Interviewer: The target is a DUF3291 domain-containing protein from Bacteroidota, and the binder is a nanobody. The patch it covers is mixed: two arginines at the end of a helix, an exposed strand offering leucine, glutamine, valine and serine, and loops that add glycines, an asparagine, a lysine, an aspartate and an isoleucine. These are the starting sequences.
Target: MIISTTELRVKDLLQLPLFFRLSKASVEQARRAPGNLQVSVRGTLLSGMTLTAWKDEASMMAYRNSGAHAEAMRNLKKVTRRYRTIWYEADGIPNWKEARQKLLQKPFREF
Starting nanobody: EVQLVESGGGVVQPGGSLRLSCVASRIPFFLDYLAWYRQTPGNQRDWLATIKKDGATYYADSVKGRFTVSRDNAKNTVYLQMNSLRPEDTALYYCRDETTEYWGQGTLVTVSS

Predicted structure:
Amino acid sequence: MIISTTELRVKDLLQLPLFFRLSKASVEQARRAPGNLQVSVRGTLLSGMTLTAWKDEASMMAYRNSGAHAEAMRNLKKVTRRYRTIWYEADGIPNWKEARQKLLQKPFREF
Amino acid sequence: EVQLVESGGGVVQPGGSLRLSCVASRIPFFLDYLAWYRQTPGNQRDWLATIKKDGATYYADSVKGRFTVSRDNAKNTVYLQMNSLRPEDTALYYCRDETTEYWGQGTLVTVSS
Repeated sequence: MIISTTELRVKDLLQLPLFFRLSKASVEQARRAPGNLQVSVRGTLLSGMTLTAWKDEASMMAYRNSGAHAEAMRNLKKVTRRYRTIWYEADGIPNWKEARQKLLQKPFREF
Repeated sequence: EVQLVESGGGVVQPGGSLRLSCVASRIPFFLDYLAWYRQTPGNQRDWLATIKKDGATYYADSVKGRFTVSRDNAKNTVYLQMNSLRPEDTALYYCRDETTEYWGQGTLVTVSS
């Protein structure tokens, strides 16, 4: 399976309504997407982490490149102060501690 | 708090079949992601199959075509039908609720001549 983990910080309080709308739509899309094996989110008011699990890379990429997720990516600079993501092959879905350890391999992209 | 109890493990000959059950309790009936994993001594738990709330199923390549996951929502139960069993399928088998990350205690399957 493929694990995709993202960490981000929302730009400021003014962007929260748009951020939540985009995030909710992306989660709903992921749950319905072919090959999806899990969607989990966590965070505080301005910081968030997302974990998605996929049968294969093709299923993950089809999700990322379409629909509400594609819209969210087009708005990334507007709503996000910083962002990092990783994906990798795994034999199971990690807990949040393990998922965060993988993310530490990636630098934040600042906006 | 989720409780998951696996059953149906045992000893079978190569080429044989077993049906595992996992009963879920103390949770809402609508579990979005239920999965089967297995573990051999000294190794990590390996994902085998997932069944989603809408009935969609996905399998690891190592078991595709031999194993079938199903669910009975009225009984809060997930099944793993294992056919054409091989010695390398010998393991402790777990079910997991991926949302709560809770594991069952496992049921042992031994495939031996």
Residue numbers simply count along each chain, not by an antibody scheme. What holds this complex together at the start?

Designer: First, a caution: the structures and the effects on binding are all a prediction model's reasonable guesses, and nothing here is measured. In the starting model, CDR1 contributes Y33, which hydrogen-bonds to the target's N36 and lies against its L37 and Q38. From CDR2, T50 touches L37, the K52 side chain bonds to the backbone of R31 and N36, and Y58 covers G35, L37 and K55. From CDR3, the R96 side chain bonds to the backbone of I93, while E98 uses its own backbone to bond Q38 and rests on I93. The framework adds W47, set against M1 and L37.

Interviewer: The first round makes two replacements in the nanobody, Y to F at position 33 and Y to L at position 58. What is at stake?

Designer: Y33 has its bond to the target's N36 and its contact with L37 and Q38. Y58 covers G35, L37 and K55, and its side chain bonds to the backbone of G35. With both replaced, predicted affinity falls steeply, and the running best stays the starting design. The model no longer places the binder with confidence, so no new contacts can be read. One likely factor is that F33 keeps the ring but has no hydroxyl to bond N36, though the two changes can't be separated.

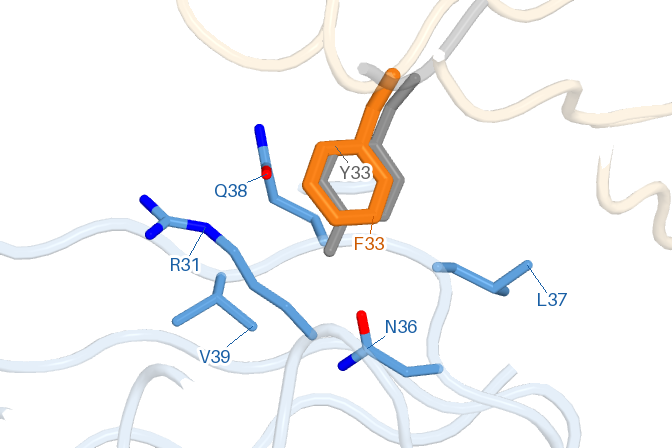
Y to F at position 33, with the old side chain in gray, the new one in orange and target residues R31, N36, L37, Q38 and V39 in blue. These views use one predicted model apiece and draw its polar contacts as dashes; the text goes by what most predictions agree on, which may be fewer bonds.

Interviewer: The next round has four replacements: K to T at position 52, Y to N at 59, R to V at 96 and E to S at 98. What do the old residues do?

Designer: K52 reaches the backbone of the target's R31 and N36, and R96 reaches the backbone of I93. E98 bonds Q38 through its backbone and sits on I93, while Y59 only grazes K55. Predicted affinity drops a long way, so none of the four is kept. The complex has no dependable placement from which to read contacts. Valine's side chain can't hydrogen-bond as R96 does, which may contribute, but the blame is shared among four changes.

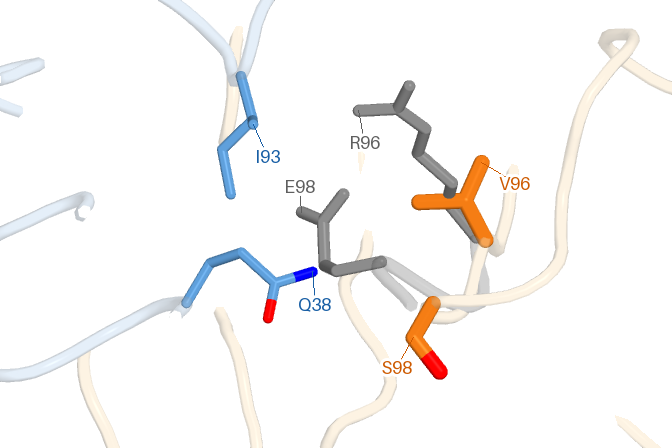
E to S at position 98 and R to V at position 96, laid onto the earlier design's pose near target residues Q38 and I93.

Interviewer: Now Y to D at position 33, Y to F at 58, R to Y at 96 and T to V at 99, all together. Which contacts are touched?

Designer: Y33, Y58 and R96 hold the contacts already described, with N36 to Q38, with G35, L37 and K55, and with the backbone of I93. T99, in CDR3, lightly brushes the target's Q38. The result is a large fall in predicted affinity, and the starting design remains the running best. The new side chains have no trustworthy position. Aspartate at 33 swaps an aromatic ring for a small charged group beside L37, a plausible part of the problem.

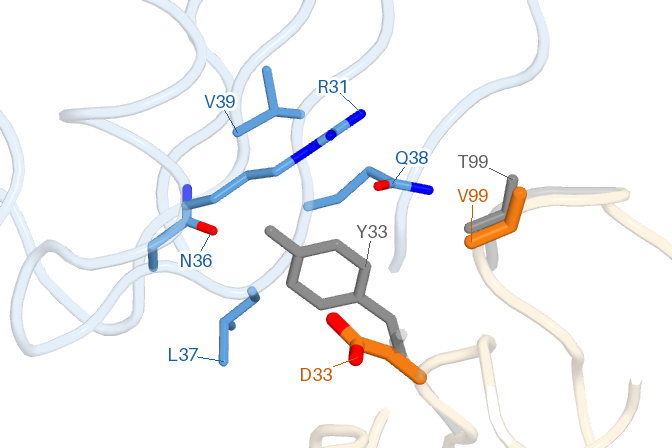
Y to D at position 33 and T to V at position 99, laid onto the earlier design's pose, with target residues R31, N36, L37, Q38 and V39.

Interviewer: This round pairs Y to L at position 33 with K to Q at position 52. What do they replace?

Designer: Y33 supplies the ring over L37 and Q38 and the bond to N36. K52 supplies side-chain bonds to the backbone of R31 and N36. For the pair, predicted affinity falls by a wide margin, and neither is adopted. The model can't settle on a binding arrangement. Leucine is apolar enough for L37 but can't hydrogen-bond to N36, so that loss may matter; the share due to Q52 is unknown.

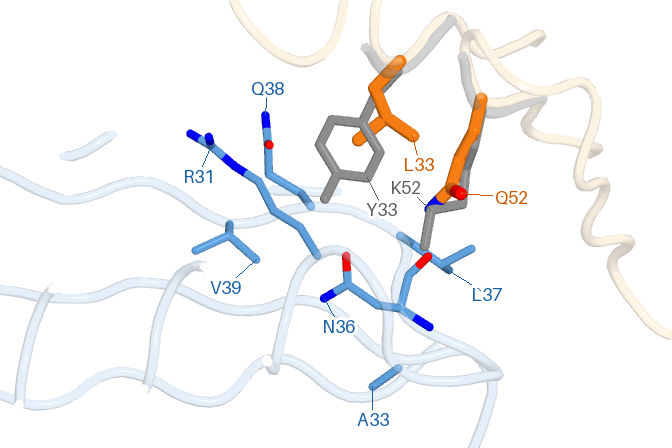
Y to L at position 33 and K to Q at position 52, laid onto the earlier design's pose, with target residues R31, A33, N36, L37, Q38 and V39.

Interviewer: A single replacement now: L to M at position 34, in CDR1. Does L34 touch the target?

Designer: It has no steady contact with the target. Even so, predicted affinity rises plainly, and M34 is carried forward in a new running best. M34 has no steady target contact either, so the interface doesn't explain the gain. A small internal adjustment of the loop is possible, but that is a guess.

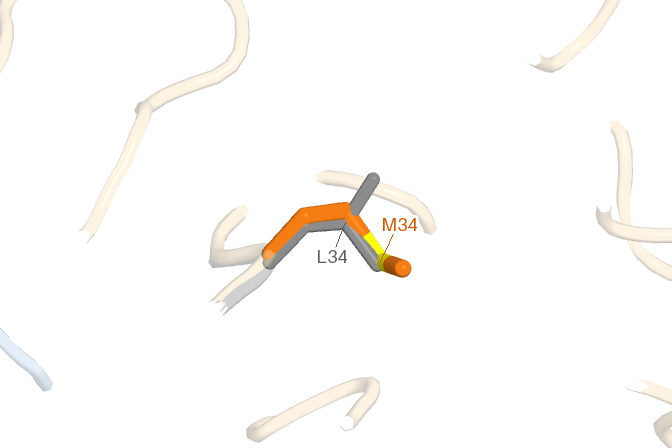
L to M at position 34, where no target residue is close enough to be drawn.

Interviewer: With M34 in place, the next set is Y to K at position 33, Y to D at 58, Y to R at 59 and E to Q at 101. What do those residues do in the running best?

Designer: Y33 bonds to N36 and lies on L37 and Q38. Y58 now reaches P34 as well as G35, L37 and K55, and still bonds the backbone of G35. Y59 grazes K55, and E101, late in CDR3, grazes the target's N95 and W96. Predicted affinity falls heavily, leaving the running best unchanged. The interface can't be modelled reliably. Aspartate at 58 is probably too small and too polar to cover L37 as the tyrosine does, although three other changes accompany it.

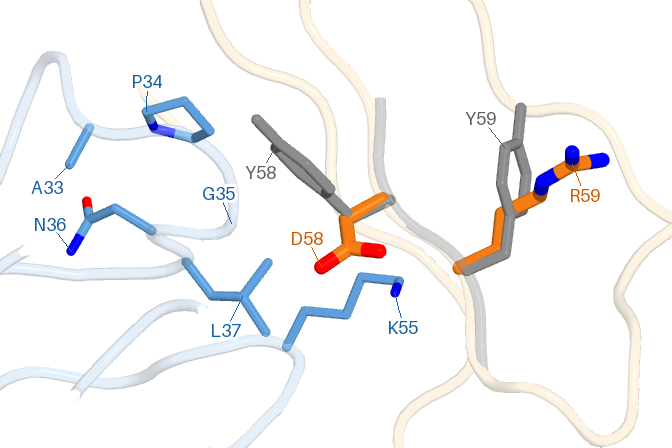
Y to D at position 58 and Y to R at position 59, laid onto the earlier design's pose, with target residues A33, P34, G35, N36, L37 and K55.

Interviewer: Then Y to W at position 58, alone. What must the tryptophan take over?

Designer: It inherits the surface formed by the target's P34, G35, L37 and K55, plus the side-chain bond to the backbone of G35. It remains aromatic but is larger. Predicted affinity sinks far below that of the running best, and Y58 stays. No firm pose emerges for W58. Since this is the only change, the loss belongs to it, and the extra bulk is the likeliest reason.

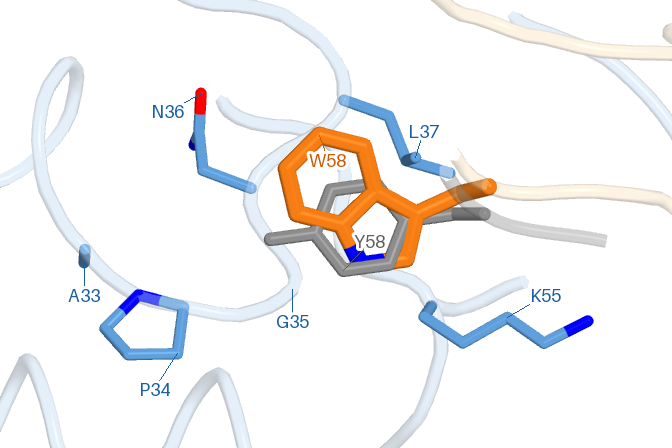
Y to W at position 58, near target residues A33, P34, G35, N36, L37 and K55.

Interviewer: What about Y to G at position 58, together with R to Y at position 96?

Designer: Y58 has the same broad contact with P34, G35, L37 and K55, and the R96 side chain bonds to the backbone of I93. Putting both replacements in brings a steep fall in predicted affinity; the running best keeps Y58 and R96. Contacts for the new pair can't be assigned. Glycine has no side chain to cover L37, which probably hurts, but Y96 may be costly too.

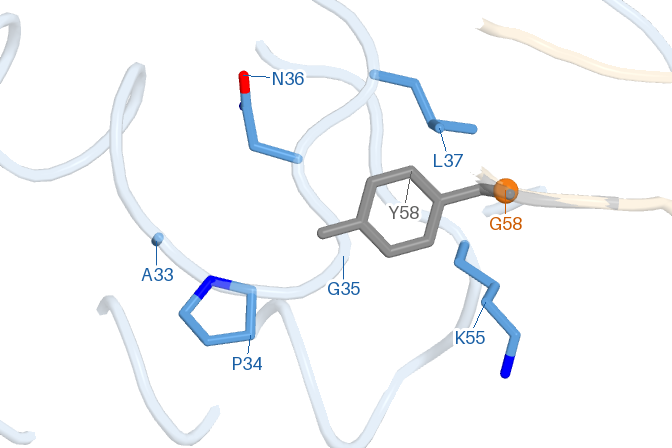
Y to G at position 58, laid onto the earlier design's pose, with target residues A33, P34, G35, N36, L37 and K55.

Interviewer: The following round puts positive charge at two places: Y to R at position 33 and Y to K at position 58. What surrounds them?

Designer: Y33 is next to N36, L37 and Q38; Y58 is next to P34, G35, L37 and K55. Predicted affinity takes a large drop, and both tyrosines remain. The model offers no confident view of the altered interface. K58 would bring a positive charge close to the target's own K55, so repulsion is a reasonable suspicion, though R33 can't be cleared.

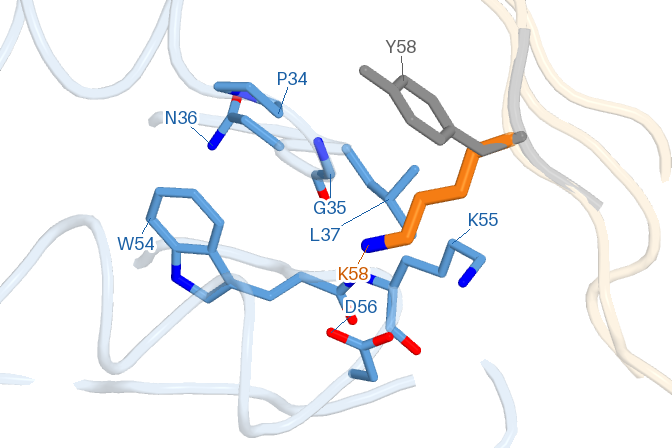
Y to K at position 58, laid onto the earlier design's pose, with target residues P34, G35, N36, L37, W54, K55 and D56.

Interviewer: Next come T to K at position 50 and R to G at position 96. What are the old roles?

Designer: T50, in CDR2, rests against the target's L37. R96 bonds the backbone of I93 with its side chain. Made together, the replacements cost a great deal of predicted affinity, and the running best doesn't change. No reliable contacts can be given for K50 or G96. Glycine at 96 has no side chain with which to make the arginine's bond, a likely contributor, but K50 is an equally live suspect.

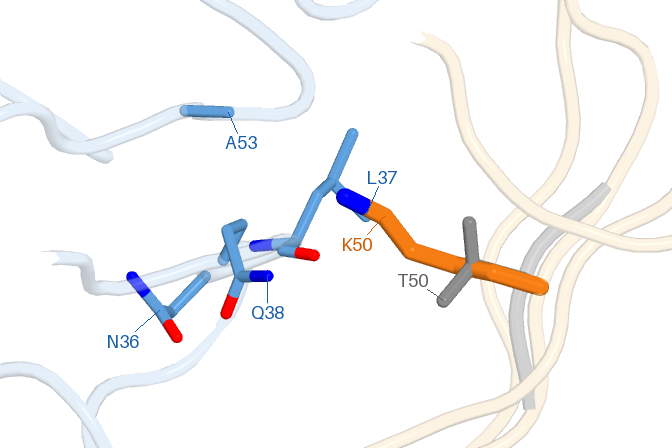
T to K at position 50, laid onto the earlier design's pose, with target residues N36, L37, Q38 and A53.

Interviewer: Now Y to V at position 58, with E to G at position 101. What do they give up?

Designer: Y58 gives up its ring and its bond to the backbone of G35, while E101 has only slight contact with N95 and W96. Predicted affinity rises by a large margin, and V58 and G101 join M34 in the running best. V58 still covers G35, L37 and K55; G101 has no steady contact. Elsewhere, W47 now touches K55 and the backbone of Y59 bonds to K55, while W47's backbone bond to D91 and Y37's contact with G92 disappear. A compact apolar side chain may suit L37 well, but the gain belongs to the pair.

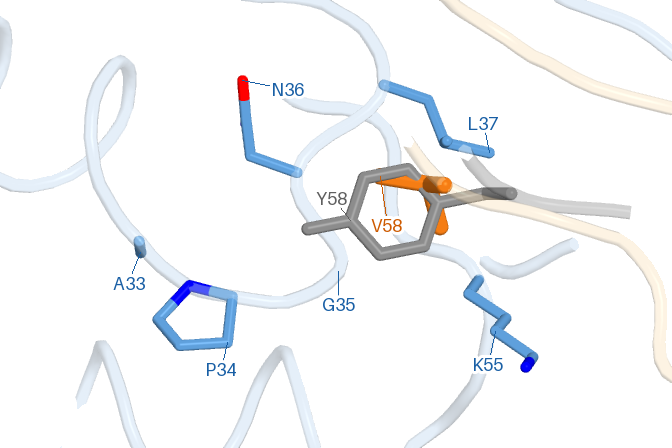
Y to V at position 58, near target residues A33, P34, G35, N36, L37 and K55.

Interviewer: On that background, E to Y at position 98 stands alone. What does E98 contribute?

Designer: Its backbone bonds to the target's Q38, and it rests on I93. Changing it to tyrosine makes predicted affinity fall sharply, so E98 is retained. The model doesn't commit to a placement for Y98. The single change carries the whole loss, and a large ring may simply be too bulky between Q38 and I93.

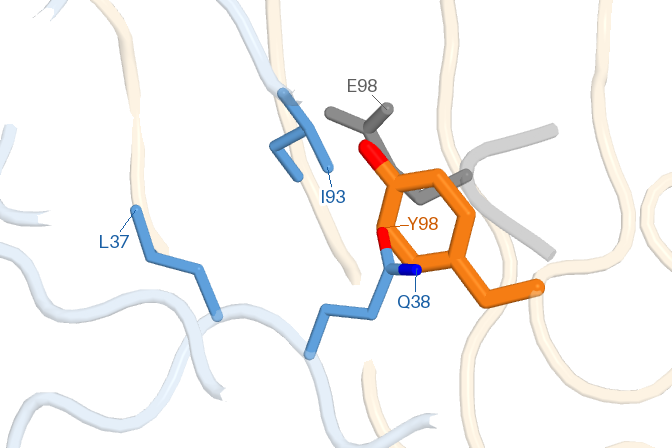
E to Y at position 98, near target residues L37, Q38 and I93.

Interviewer: And E to D at position 98, also alone, keeping the charge but shortening the side chain?

Designer: The old contacts are the same: a backbone bond to Q38 and packing against I93. Predicted affinity again falls a long way, and E98 stays in the running best. This time the contacts are readable, and D98 keeps both of them. They therefore don't explain the loss. The shorter side chain is the obvious difference, but how it matters remains open.

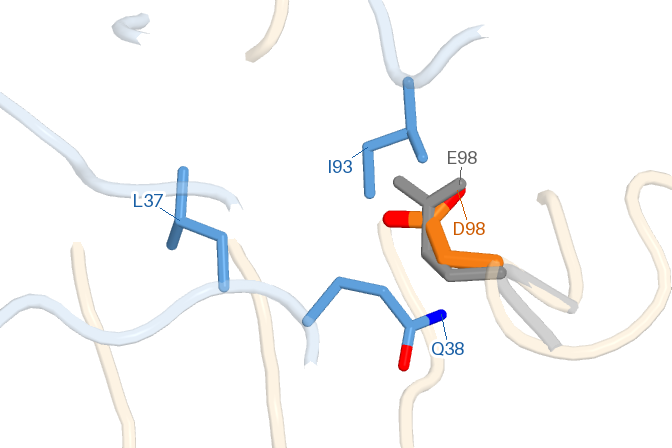
E to D at position 98, near target residues L37, Q38 and I93.

Interviewer: This round combines V to S at position 58 with E to G at position 98. What is being replaced?

Designer: V58 covers G35, L37 and K55, and E98 has its contacts with Q38 and I93. The double replacement lowers predicted affinity severely, and neither change is kept. There is no settled interface to inspect. Serine is small and polar, so it probably covers L37 less well than valine, but G98 may share the blame.

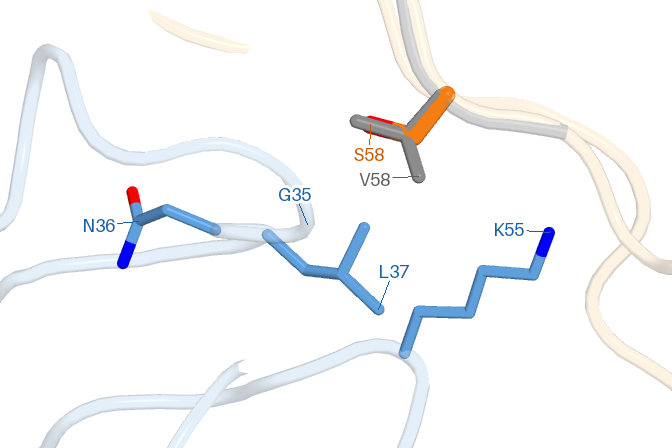
V to S at position 58, laid onto the earlier design's pose, with target residues G35, N36, L37 and K55.

Interviewer: Four replacements follow: F to G at position 29 and F to P at 30, both in CDR1, then E to T at 98 and T to G at 99 in CDR3. Which of these residues meet the target?

Designer: F29 and F30 have no steady contact. E98 has its backbone bond to Q38 and its contact with I93, and T99 brushes Q38. Predicted affinity shows a plain rise, and all four replacements enter the running best. G29 and P30 still don't touch the target. T98 bonds to Q38 and lies on I93, G99 lightly meets Q38 and S40, and K52 loses its bond to the backbone of N36. Threonine is small and can hydrogen-bond, which may suit this spot, but the credit can't be divided among the four.

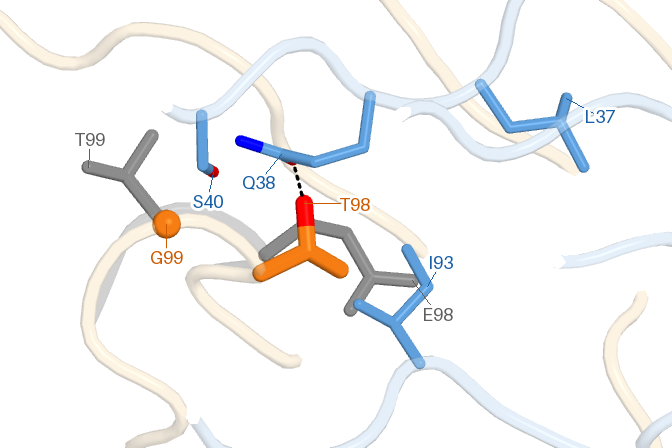
E to T at position 98 and T to G at position 99, near target residues L37, Q38, S40 and I93.

Interviewer: With those in place, the next round tries D to L at position 32 and G to Q at position 99. What does D32 do?

Designer: In the running best, D32 in CDR1 forms a salt bridge with the target's R31. G99 barely meets Q38 and S40. Predicted affinity falls by a large amount, and D32 and G99 remain. L32 only skims R31, and Q99 only skims Q38, while K52 regains its bond to the backbone of N36. Leucine has no charge to pair with R31, a likely cause that K52's regained bond doesn't offset, though Q99 may also hurt.

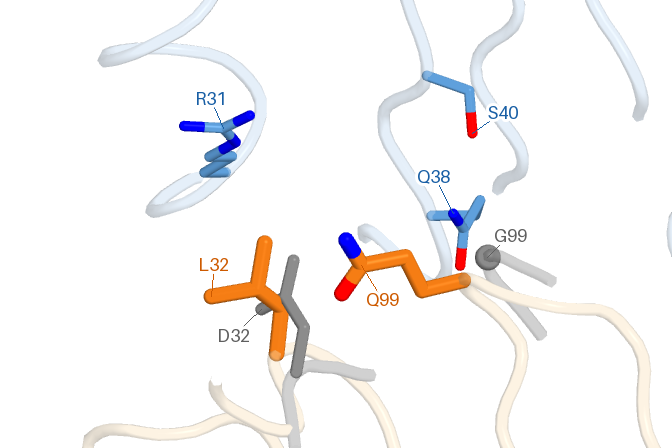
G to Q at position 99 and D to L at position 32, near target residues R31, Q38 and S40.

Interviewer: Next, D to F at position 32, T to I at 50, T to S at 98 and G to A at 99. What could be disturbed?

Designer: D32 has its salt bridge with R31, T50 its contact with L37, and T98 its bond to Q38 and its place on I93; G99 sits lightly near Q38 and S40. Predicted affinity declines steeply with the four together, and the running best holds. Their contacts can't be read with confidence. F32 can't replace the lost charge opposite R31, a probable factor among four possible ones.

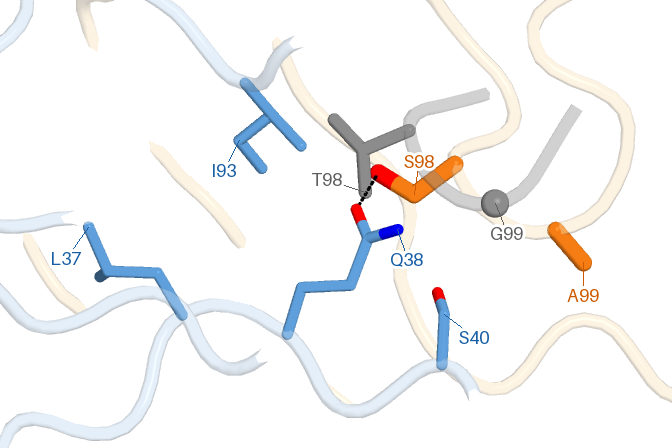
T to S at position 98 and G to A at position 99, near target residues L37, Q38, S40 and I93.

Interviewer: Then D to L at position 32, K to L at 53, T to E at 98 and G to N at 99. What are the old contacts?

Designer: D32 pairs with R31, and K53 in CDR2 just grazes that same arginine. T98 bonds to Q38 and rests on I93, with G99 close by. Here predicted affinity falls plainly, but not steeply, and none of the changes is carried forward. L32 and L53 have no steady contact. E98 bonds Q38 through its backbone and still touches I93, N99 grazes Q38, and K52 bonds the backbone of N36. The missing salt bridge at 32 is the clearest likely cost, though not an isolated one.

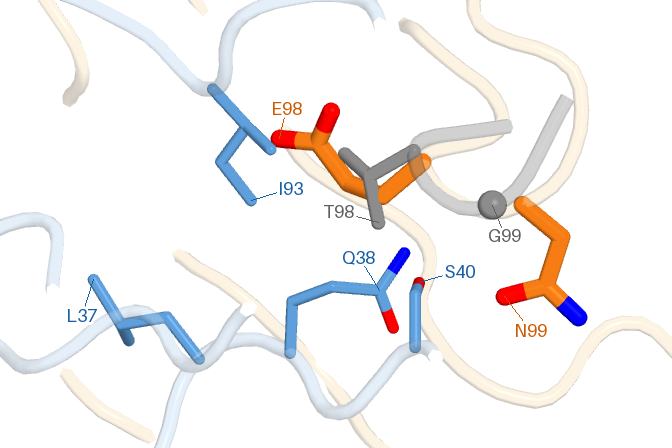
T to E at position 98 and G to N at position 99, near target residues L37, Q38, S40 and I93.

Interviewer: Another set of four: D to Q at position 32, Y to D at 33, T to V at 50 and T to L at 98. What do they displace?

Designer: They displace the D32 salt bridge with R31, Y33's bond to N36 and its contacts with R31, L37 and Q38, T50's contact with L37, and T98's contacts with Q38 and I93. Predicted affinity plunges, and the running best is unchanged. The model can't place the new interface securely. Q32 is polar but uncharged, so it can't form the salt bridge, one likely loss among several.

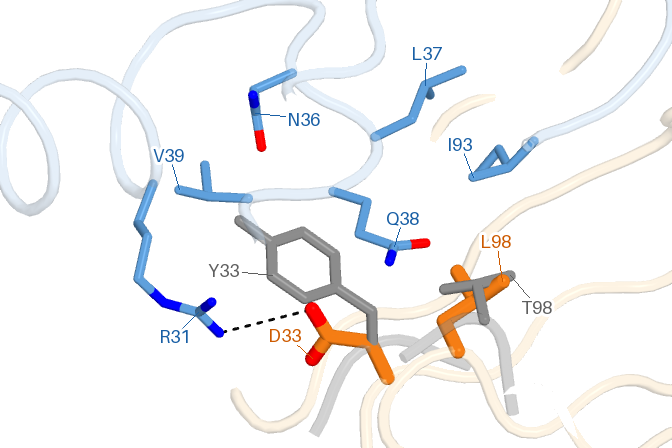
Y to D at position 33 and T to L at position 98, near target residues R31, N36, L37, Q38, V39 and I93.

Interviewer: So which design ends up as the overall best?

Designer: It is the one carrying G29, P30, M34, V58, T98, G99 and G101, with predicted affinity far above the starting design's.
Final nanobody: EVQLVESGGGVVQPGGSLRLSCVASRIPGPLDYMAWYRQTPGNQRDWLATIKKDGATVYADSVKGRFTVSRDNAKNTVYLQMNSLRPEDTALYYCRDTGTGYWGQGTLVTVSS

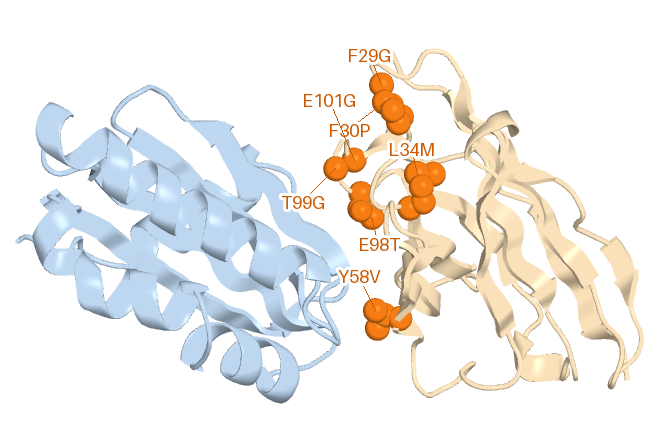
The whole final complex, with the target in pale blue, the binder in pale orange and the side chains that differ from the start as orange spheres.

Interviewer: What, then, does this target want from a binder?

Designer: The predictions favor an interface centered on the target's L37, with polar anchors around it. At 33, they favor tyrosine: its ring lies on L37 and Q38, and it bonds to N36. Phenylalanine, leucine, aspartate, lysine and arginine all appear in losing sets, though never alone.

At 58, a compact apolar side chain looks best. Valine comes with a large gain, shared with G101, while tryptophan alone is a clear loss. Glycine, serine and charged residues also lose, but in company, as do leucine and phenylalanine, so those two aren't settled.

At 98, threonine is favored, bonding to Q38 and resting on I93, although it arrives with three other changes. Tyrosine and aspartate each lose when tested alone in place of glutamate, and aspartate shows that keeping the contacts isn't enough.

At 32, a negative charge facing R31 seems worth keeping: leucine, phenylalanine and glutamine all accompany losses. K52 and R96 are best left as long, positively charged side chains that bond to the target's backbone, and T50 as a small residue against L37. The evidence there also comes from combined changes. At 99, glycine is the safer choice, with the same doubt.

What to avoid is extra bulk at 58 or 98, added positive charge near K55, and the loss of D32's charge. And M34 is a reminder that a residue with no target contact can still raise predicted affinity.